Engineer: An arginine sits second from the end of our target, the oxetanocin A resistance protein from Rhodobacterales, and an 88-residue minibinder is modelled against that part of it.

Target: MIPSLEEDCSRCAALCCLSLAFDRGEDFAFDKPAGTPCPNLRGHACGIHDRLRPEGFAGCVRYSCGGAGQRVVQEIFAGQSWRDDPALVAPMMEAFRGMRAVQDCLALLSAAAGLPLEHRDRETLDQLTATLMPEALDFDAVRFFPGSDREAEIGSFVKSLRRYVRR

Starting binder: MNAEELKEIIRKDKELSEFFKENFGLDIEDVSPEEVMAILQKYKGENYGESEENLSEEAKAIKNFLAYLIIKLAENLERYRNSFSFFF

Computed backbone of the complex, before any changes:
Amino acid sequence: MIPSLEEDCSRCAALCCLSLAFDRGEDFAFDKPAGTPCPNLRGHACGIHDRLRPEGFAGCVRYSCGGAGQRVVQEIFAGQSWRDDPALVAPMMEAFRGMRAVQDCLALLSAAAGLPLEHRDRETLDQLTATLMPEALDFDAVRFFPGSDREAEIGSFVKSLRRYVRR
Amino acid sequence: MNAEELKEIIRKDKELSEFFKENFGLDIEDVSPEEVMAILQKYKGENYGESEENLSEEAKAIKNFLAYLIIKLAENLERYRNSFSFFF
Repeated sequence: MIPSLEEDCSRCAALCCLSLAFDRGEDFAFDKPAGTPCPNLRGHACGIHDRLRPEGFAGCVRYSCGGAGQRVVQEIFAGQSWRDDPALVAPMMEAFRGMRAVQDCLALLSAAAGLPLEHRDRETLDQLTATLMPEALDFDAVRFFPGSDREAEIGSFVKSLRRYVRR
Repeated sequence: MNAEELKEIIRKDKELSEFFKENFGLDIEDVSPEEVMAILQKYKGENYGESEENLSEEAKAIKNFLAYLIIKLAENLERYRNSFSFFF
């Protein structure tokens, strides 16, 4: 079953609110270092979610993890949260960064599936997609995915599909 | 990615802007973010895998633009990483 590309924050541990750094400006009302929970966080929910823009957090309105947050929490950490165990902050952040890259590749492959692919390209697409499924990814596979040979292979495959674009 | 980010990605990339105009006859500057998203989402889901013989001219244009957008996103993955979303 192909993982969702839509965020489901009810199955996440607010990993974006933990992981993202804020630079004060048009997008965030204050500075926040990566790895420091946002002050607006209440449990695993944003306490100002219904008024993000007027509070100066347009950056949070535009942001999407692409479904990476729930994959990290549910698939890698068995539903555990850094809020219950502070030792999980660093590994959950590391996995979140890696899973963001996984989900970007999955989004590219999912979109490419809509092209009129020849049989060989369809087979390649299916093979690459399978490498990003929950059963194929453990903690190490996820955290080392950015910059991996597999990430590069997926990027190259999608770029090779330019031959399907008509000018 | 939300509609505002999608429009900005297309607007900032000269090749994408020109290709949008070629495929839809619309200048990206004259189209709201919501209209850009609506155009591209008409094709999503219902027309995947269909042969081109069965597609309307509008669906063909949308499919072609989406293919090009996917390629451009793959070429610039690091640049667009935080803006990527589920509109595909």

Analyst: That is target R166, which pairs with binder E52 while the binder's fourth helix lies along neighbouring target helices. All structures and outcomes here are computed, not measured. Each mutant is compared with the template, the best design so far.

Engineer: Binder Y48 rests on target G114, and binder R81 touches A101 and forms salt bridges with D104 and E151. Is predicted binding lower or higher after Y48→A + R81→E?

Analyst: Neither; essentially the same, so the template stays. A48 loses its contact and E81 puts a negative charge near target E151. New contacts elsewhere, including binder I70 with V158 and L73 with L108, may compensate.

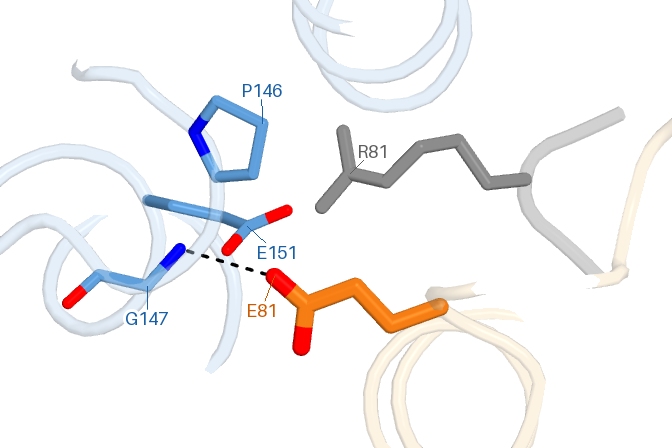
R81→E near target P146, G147 and E151, with the old side chain gray, the new one orange and target residues blue. These views use one predicted model apiece and draw its polar contacts as dashes; the description keeps to bonds found in a majority of the models.

Engineer: Binder M37, in the third helix, has no lasting target contact. Were the binder to carry M37→W, how would it fare?

Analyst: Likely on par with the template, which stays. The modelled pose shifts, but the tryptophan finds no partner either.

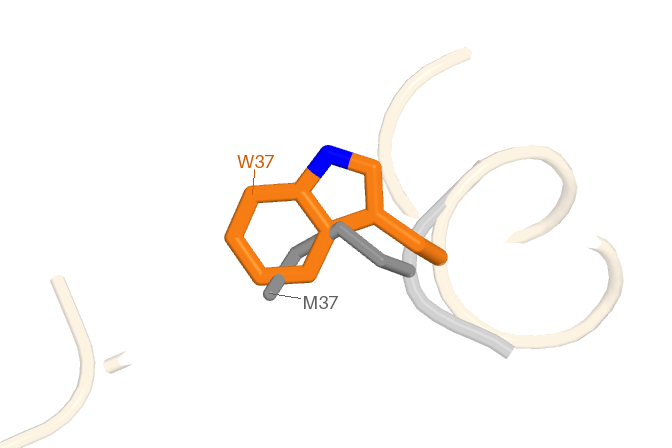
M37→W, with no target residue close enough to draw.

Engineer: Back to binder Y48, on target G114. What would you anticipate from Y48→F?

Analyst: Essentially no predicted change, and it is not kept. F48 only grazes G114, binder R81 nears the like-charged target R97, and binder L77 leaves D104. The hydroxyl seems dispensable.

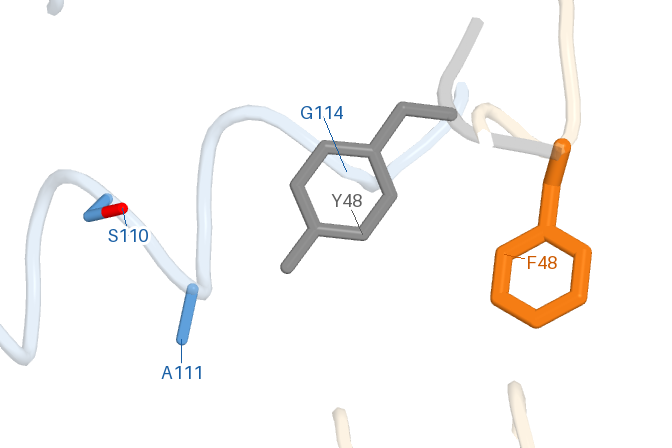
Y48→F near target S110, A111 and G114.

Engineer: Neither binder L66, in the fourth helix, nor F87, in the tail, holds a steady contact. Would L66→M + F87→K be an upgrade?

Analyst: Yes, a predicted upgrade, and the new template. The pose shifts: M66 brushes target A111, and K87 forms a backbone-to-backbone hydrogen bond with A21. Binder F86 settles on L20 and Y63, and N2 bonds to the backbone of R62. Better seating of the tail may help, but neither replacement can be credited alone.

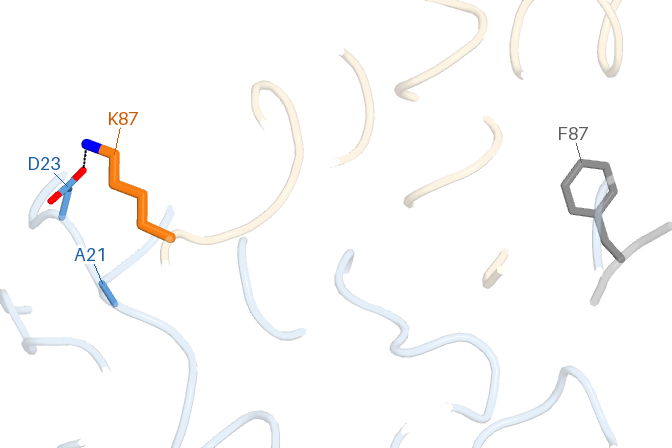
F87→K near target A21 and D23, with the old binder laid onto the new pose.

Engineer: Binder E52 makes that loop salt bridge with target R166. Would E52→D make it a poorer binder?

Analyst: Yes, predicted to be poorer, so E52 stays. The bridge survives, and binder Y48 and L77 gain contacts with G114 and L108, but binder K63 loses its hydrogen bond to the G114 backbone. Perhaps the shorter acid reaches R166 only by disturbing its surroundings.

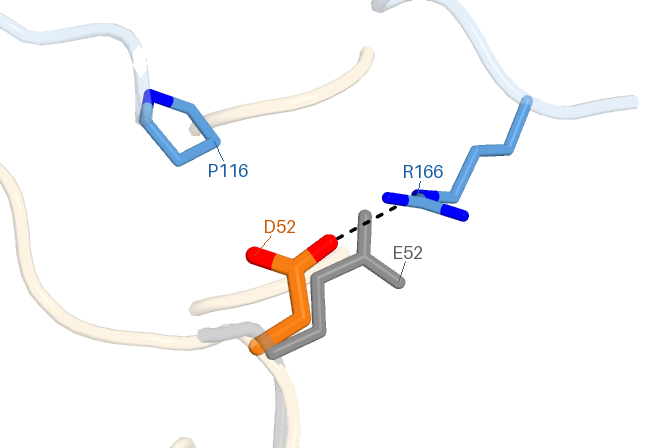
E52→D near target P116 and R166.

Engineer: In the template, binder K63 has that bond, F88 lies against target S19, L20, F96 and R97, and M37 has no partner. Is predicted binding lower or higher after M37→W + K63→F + F88→Q?

Analyst: Higher, and all three enter the template. F63 covers target L115 and P116, Q88 just skims L20, and W37 still has no contact. Binder A74 gains K159, while N2 loses its bond to R62. An aromatic ring suits a leucine-proline patch, making F63 a plausible contributor, though it is never tested alone.

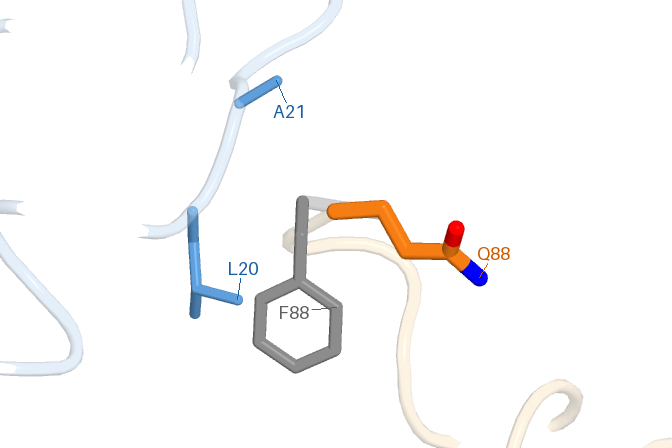
F88→Q near target L20 and A21, with the old binder laid onto the new pose.

Engineer: Binder A38, in the third helix, makes no steady contact. How would a mutant with A38→S fare?

Analyst: Likely level with the template, so A38 remains. Serine's hydroxyl finds nothing on the target to bond with.

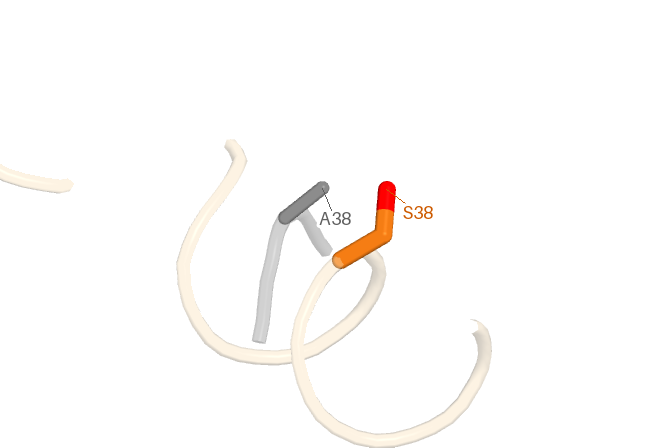
A38→S, with no target residue within drawing range.

Engineer: Binder I70 sits against target A111 and V158, F84 against R62, and S85 is free. What would you expect from I70→M + F84→M + S85→A?

Analyst: A predicted decline, so the template holds. M70 spreads across target L108, A111, A112 and V158, M84 grazes R62 and Y63, and A85 meets F28. Binder M1, N2 and K44 gain polar contacts, but F63 loses L115 and P116, and I71 loses K159. That lost packing may outweigh the gains, though which replacement causes it is unclear.

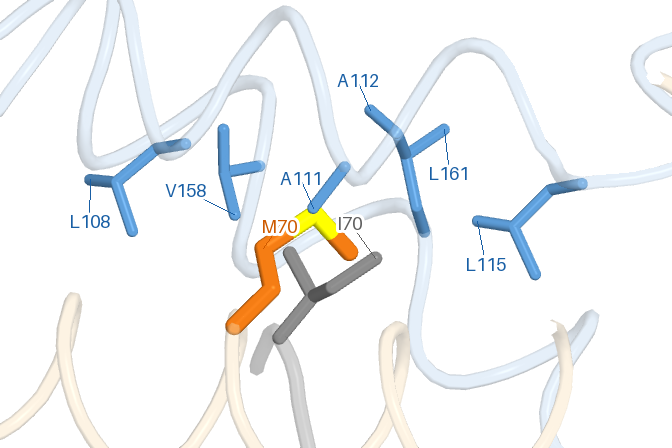
I70→M among target L108, A111, A112, L115, V158 and L161.

Engineer: Binder L77, farther along the fourth helix, leans on target D104. Suppose someone swapped in L77→A. Would that be an upgrade?

Analyst: No, more of a wash in the predictions, and L77 stays. Alanine gives up the contact, but a leucine against a charged aspartate probably offers little to begin with.

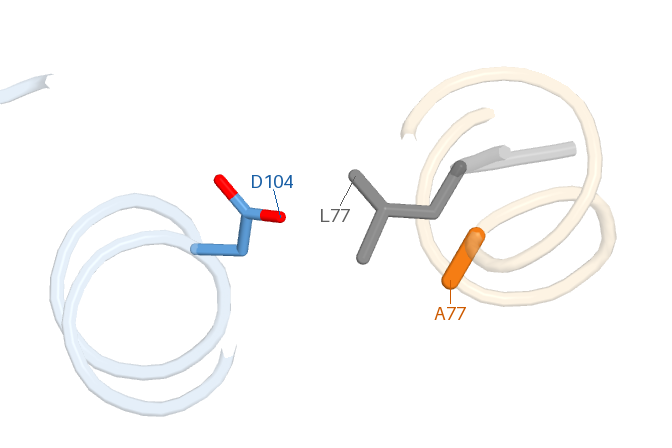
L77→A near target D104.

Engineer: Binder F19, in the second helix, touches target V165 and R167. I70 touches A111 and V158, and E75 lies against K159 and pairs with R162. Would F19→E + I70→T + E75→R make a poorer binder?

Analyst: Yes, far poorer by prediction, and it is dropped. No reliable pose emerges, so new contacts cannot be read. Two nonpolar contacts become more polar, and a positive charge replaces an acid beside target K159 and R162. Any of these could hurt.

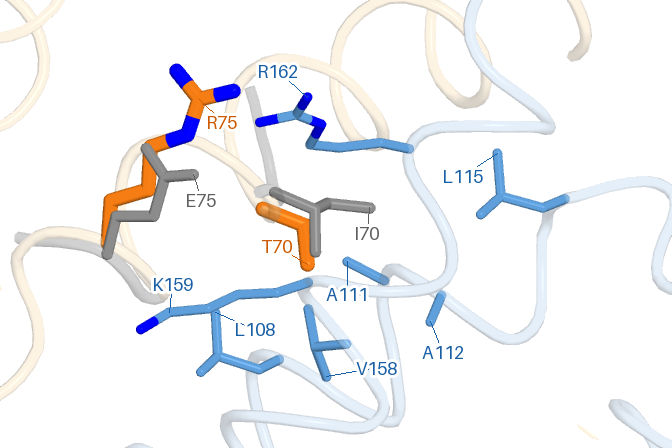
I70→T and E75→R, with target A111, V158, K159 and R162 among the residues drawn.

Engineer: Binder Y48 now only brushes target G114 and P116. Is predicted binding lower or higher after Y48→L?

Analyst: Neither, so the template is unchanged. L48 has no steady partner, while binder F86 picks up target F96. Along with the alanine and phenylalanine mutants, this suggests position 48 matters little.

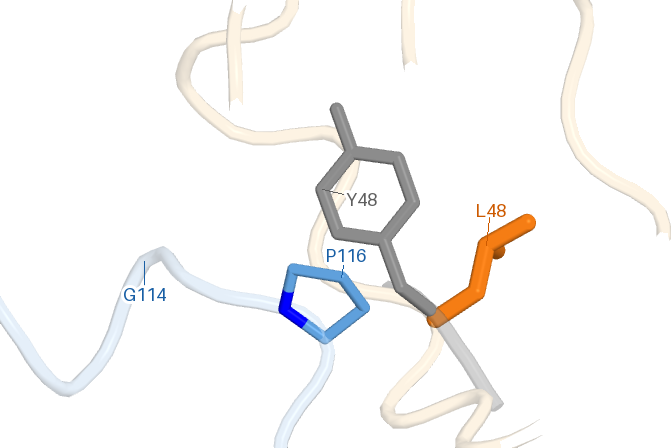
Y48→L near target G114 and P116.

Engineer: Binder I70 still contacts target A111 and V158, and L77 contacts D104. How would I70→R + L77→W fare?

Analyst: Likely far worse than the template, which stands. The model cannot place this mutant with confidence. Arginine would push a long, charged side chain into a nonpolar groove, although tryptophan's bulk at 77 could also be responsible.

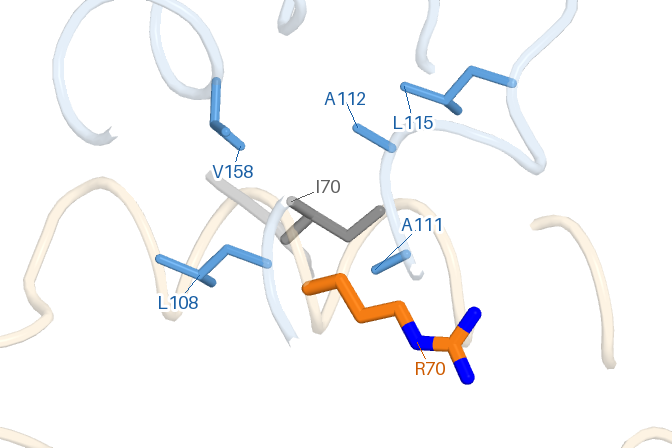
I70→R among target L108, A111, A112, L115 and V158.

Engineer: Binder K87 has its backbone hydrogen bond with target A21. What would you anticipate from K87→I?

Analyst: Essentially no change in predicted binding, and K87 stays. I87 instead nestles against target L20, Y63 and R97, apparently an even trade.

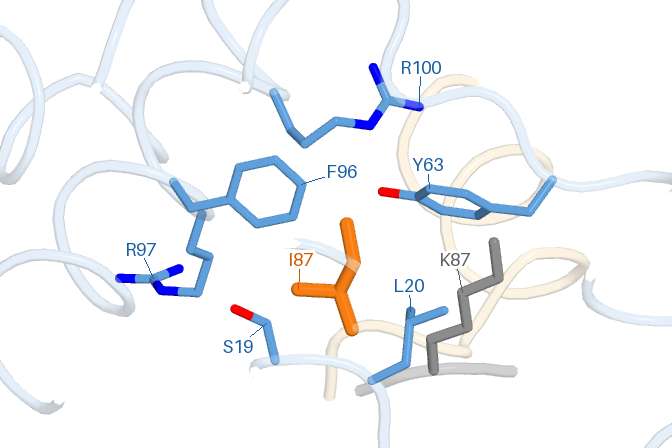
K87→I near target L20, Y63 and R97, with the old binder laid onto the new pose.

Engineer: Starting from that same lysine and its bond to A21, would K87→W be an upgrade?

Analyst: No, a predicted wash, and it is not adopted. W87 rests on target L20. Charged, branched and aromatic side chains fare alike here, so the lysine's charge is probably unimportant.

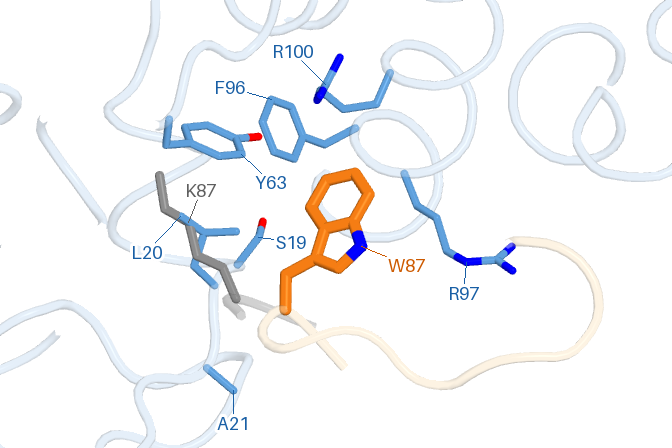
K87→W near target L20, A21 and Y63, with the old binder laid onto the new pose.

Engineer: Binder I71, in the fourth helix, lies against target K159 and R162. Suppose I71→V were present. Would the binder become poorer?

Analyst: No, it is predicted to be better, and becomes the template. V71 keeps both partners, while binder I70 loses A111 and A74 loses K159. The contacts do not explain the gain. Possibly valine, one carbon smaller, fits more easily against those long side chains.

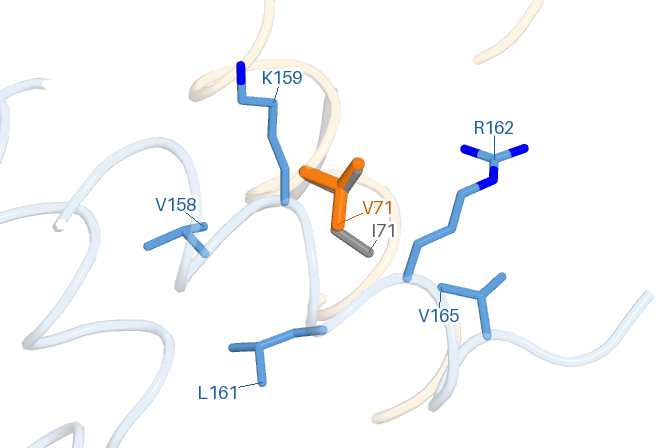
I71→V near target V158, K159, L161, R162 and V165.

Engineer: Binder F19 now touches target V165, A67 touches L115, and E75 touches K159. Is predicted binding lower or higher after F19→R + A67→R + E75→Q?

Analyst: Much lower, with no trustworthy pose, so the template stays. Arginine at 67 may crowd a spot that alanine fits, and the mutant adds positive charge and removes an acid opposite a basic stretch of the target. The individual effects cannot be separated.

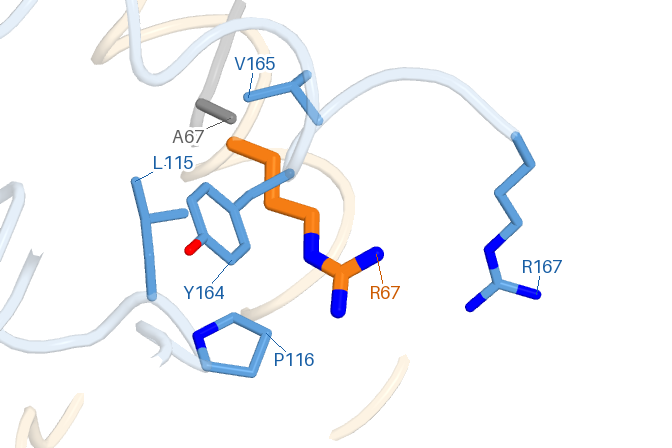
A67→R near target L115, P116, Y164, V165 and R167.

Engineer: Binder N54, in the loop before the fourth helix, has no steady partner. How would N54→E fare?

Analyst: Likely on par with the template, so N54 remains. The added acid finds no lasting contact, despite being close to E52 in sequence.

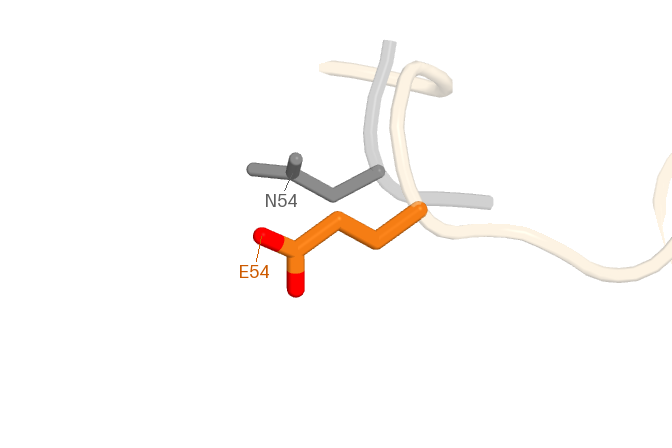
N54→E, with no target residue near enough to show.

Engineer: Which design comes out best overall?

Analyst: The one carrying M37→W + K63→F + L66→M + I71→V + F87→K + F88→Q. It is predicted to bind far better than the start, with a confidently modelled interface.

Final binder: MNAEELKEIIRKDKELSEFFKENFGLDIEDVSPEEVWAILQKYKGENYGESEENLSEEAKAIFNFMAYLIVKLAENLERYRNSFSFKQ

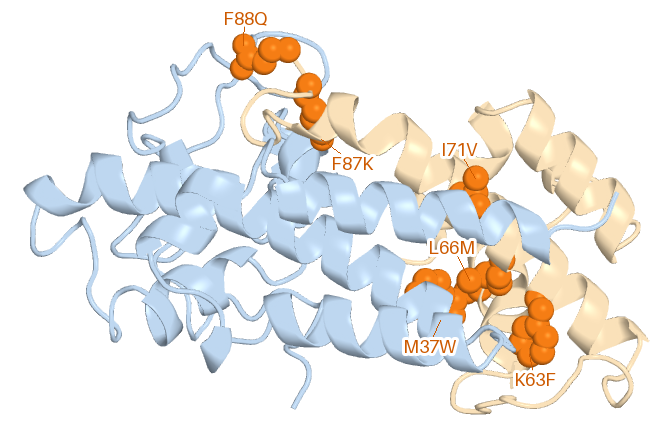
The whole final complex, with the target pale blue, the binder pale orange and side chains that differ from the start as orange spheres.

Engineer: What does this target want from a binder?

Analyst: The predictions favor a largely nonpolar face on the fourth helix. Binder F63 and the small A67 cover target L115, with F63 also on P116. I70 and A74 meet V158, L73 and L77 reach L108, and Y68 joins F19 on V165. At 71, valine is favored over isoleucine against K159 and R162.

Around that face, the predictions favor glutamate over aspartate at binder 52 for target R166, whose backbone also bonds to binder N64. Binder E75 lies against K159, and R81 pairs with E151, though that bridge may be expendable. Positions 37, 38, 48, 54 and 87 tolerate the replacements tried, and 77 accepts alanine.

Mutants that put charge at binder 19 or 67, replace I70 or remove the acid at 75 all fare worse in the predictions. Those replacements only appear in combinations, so they are changes to be wary of, with no single one shown to be the cause.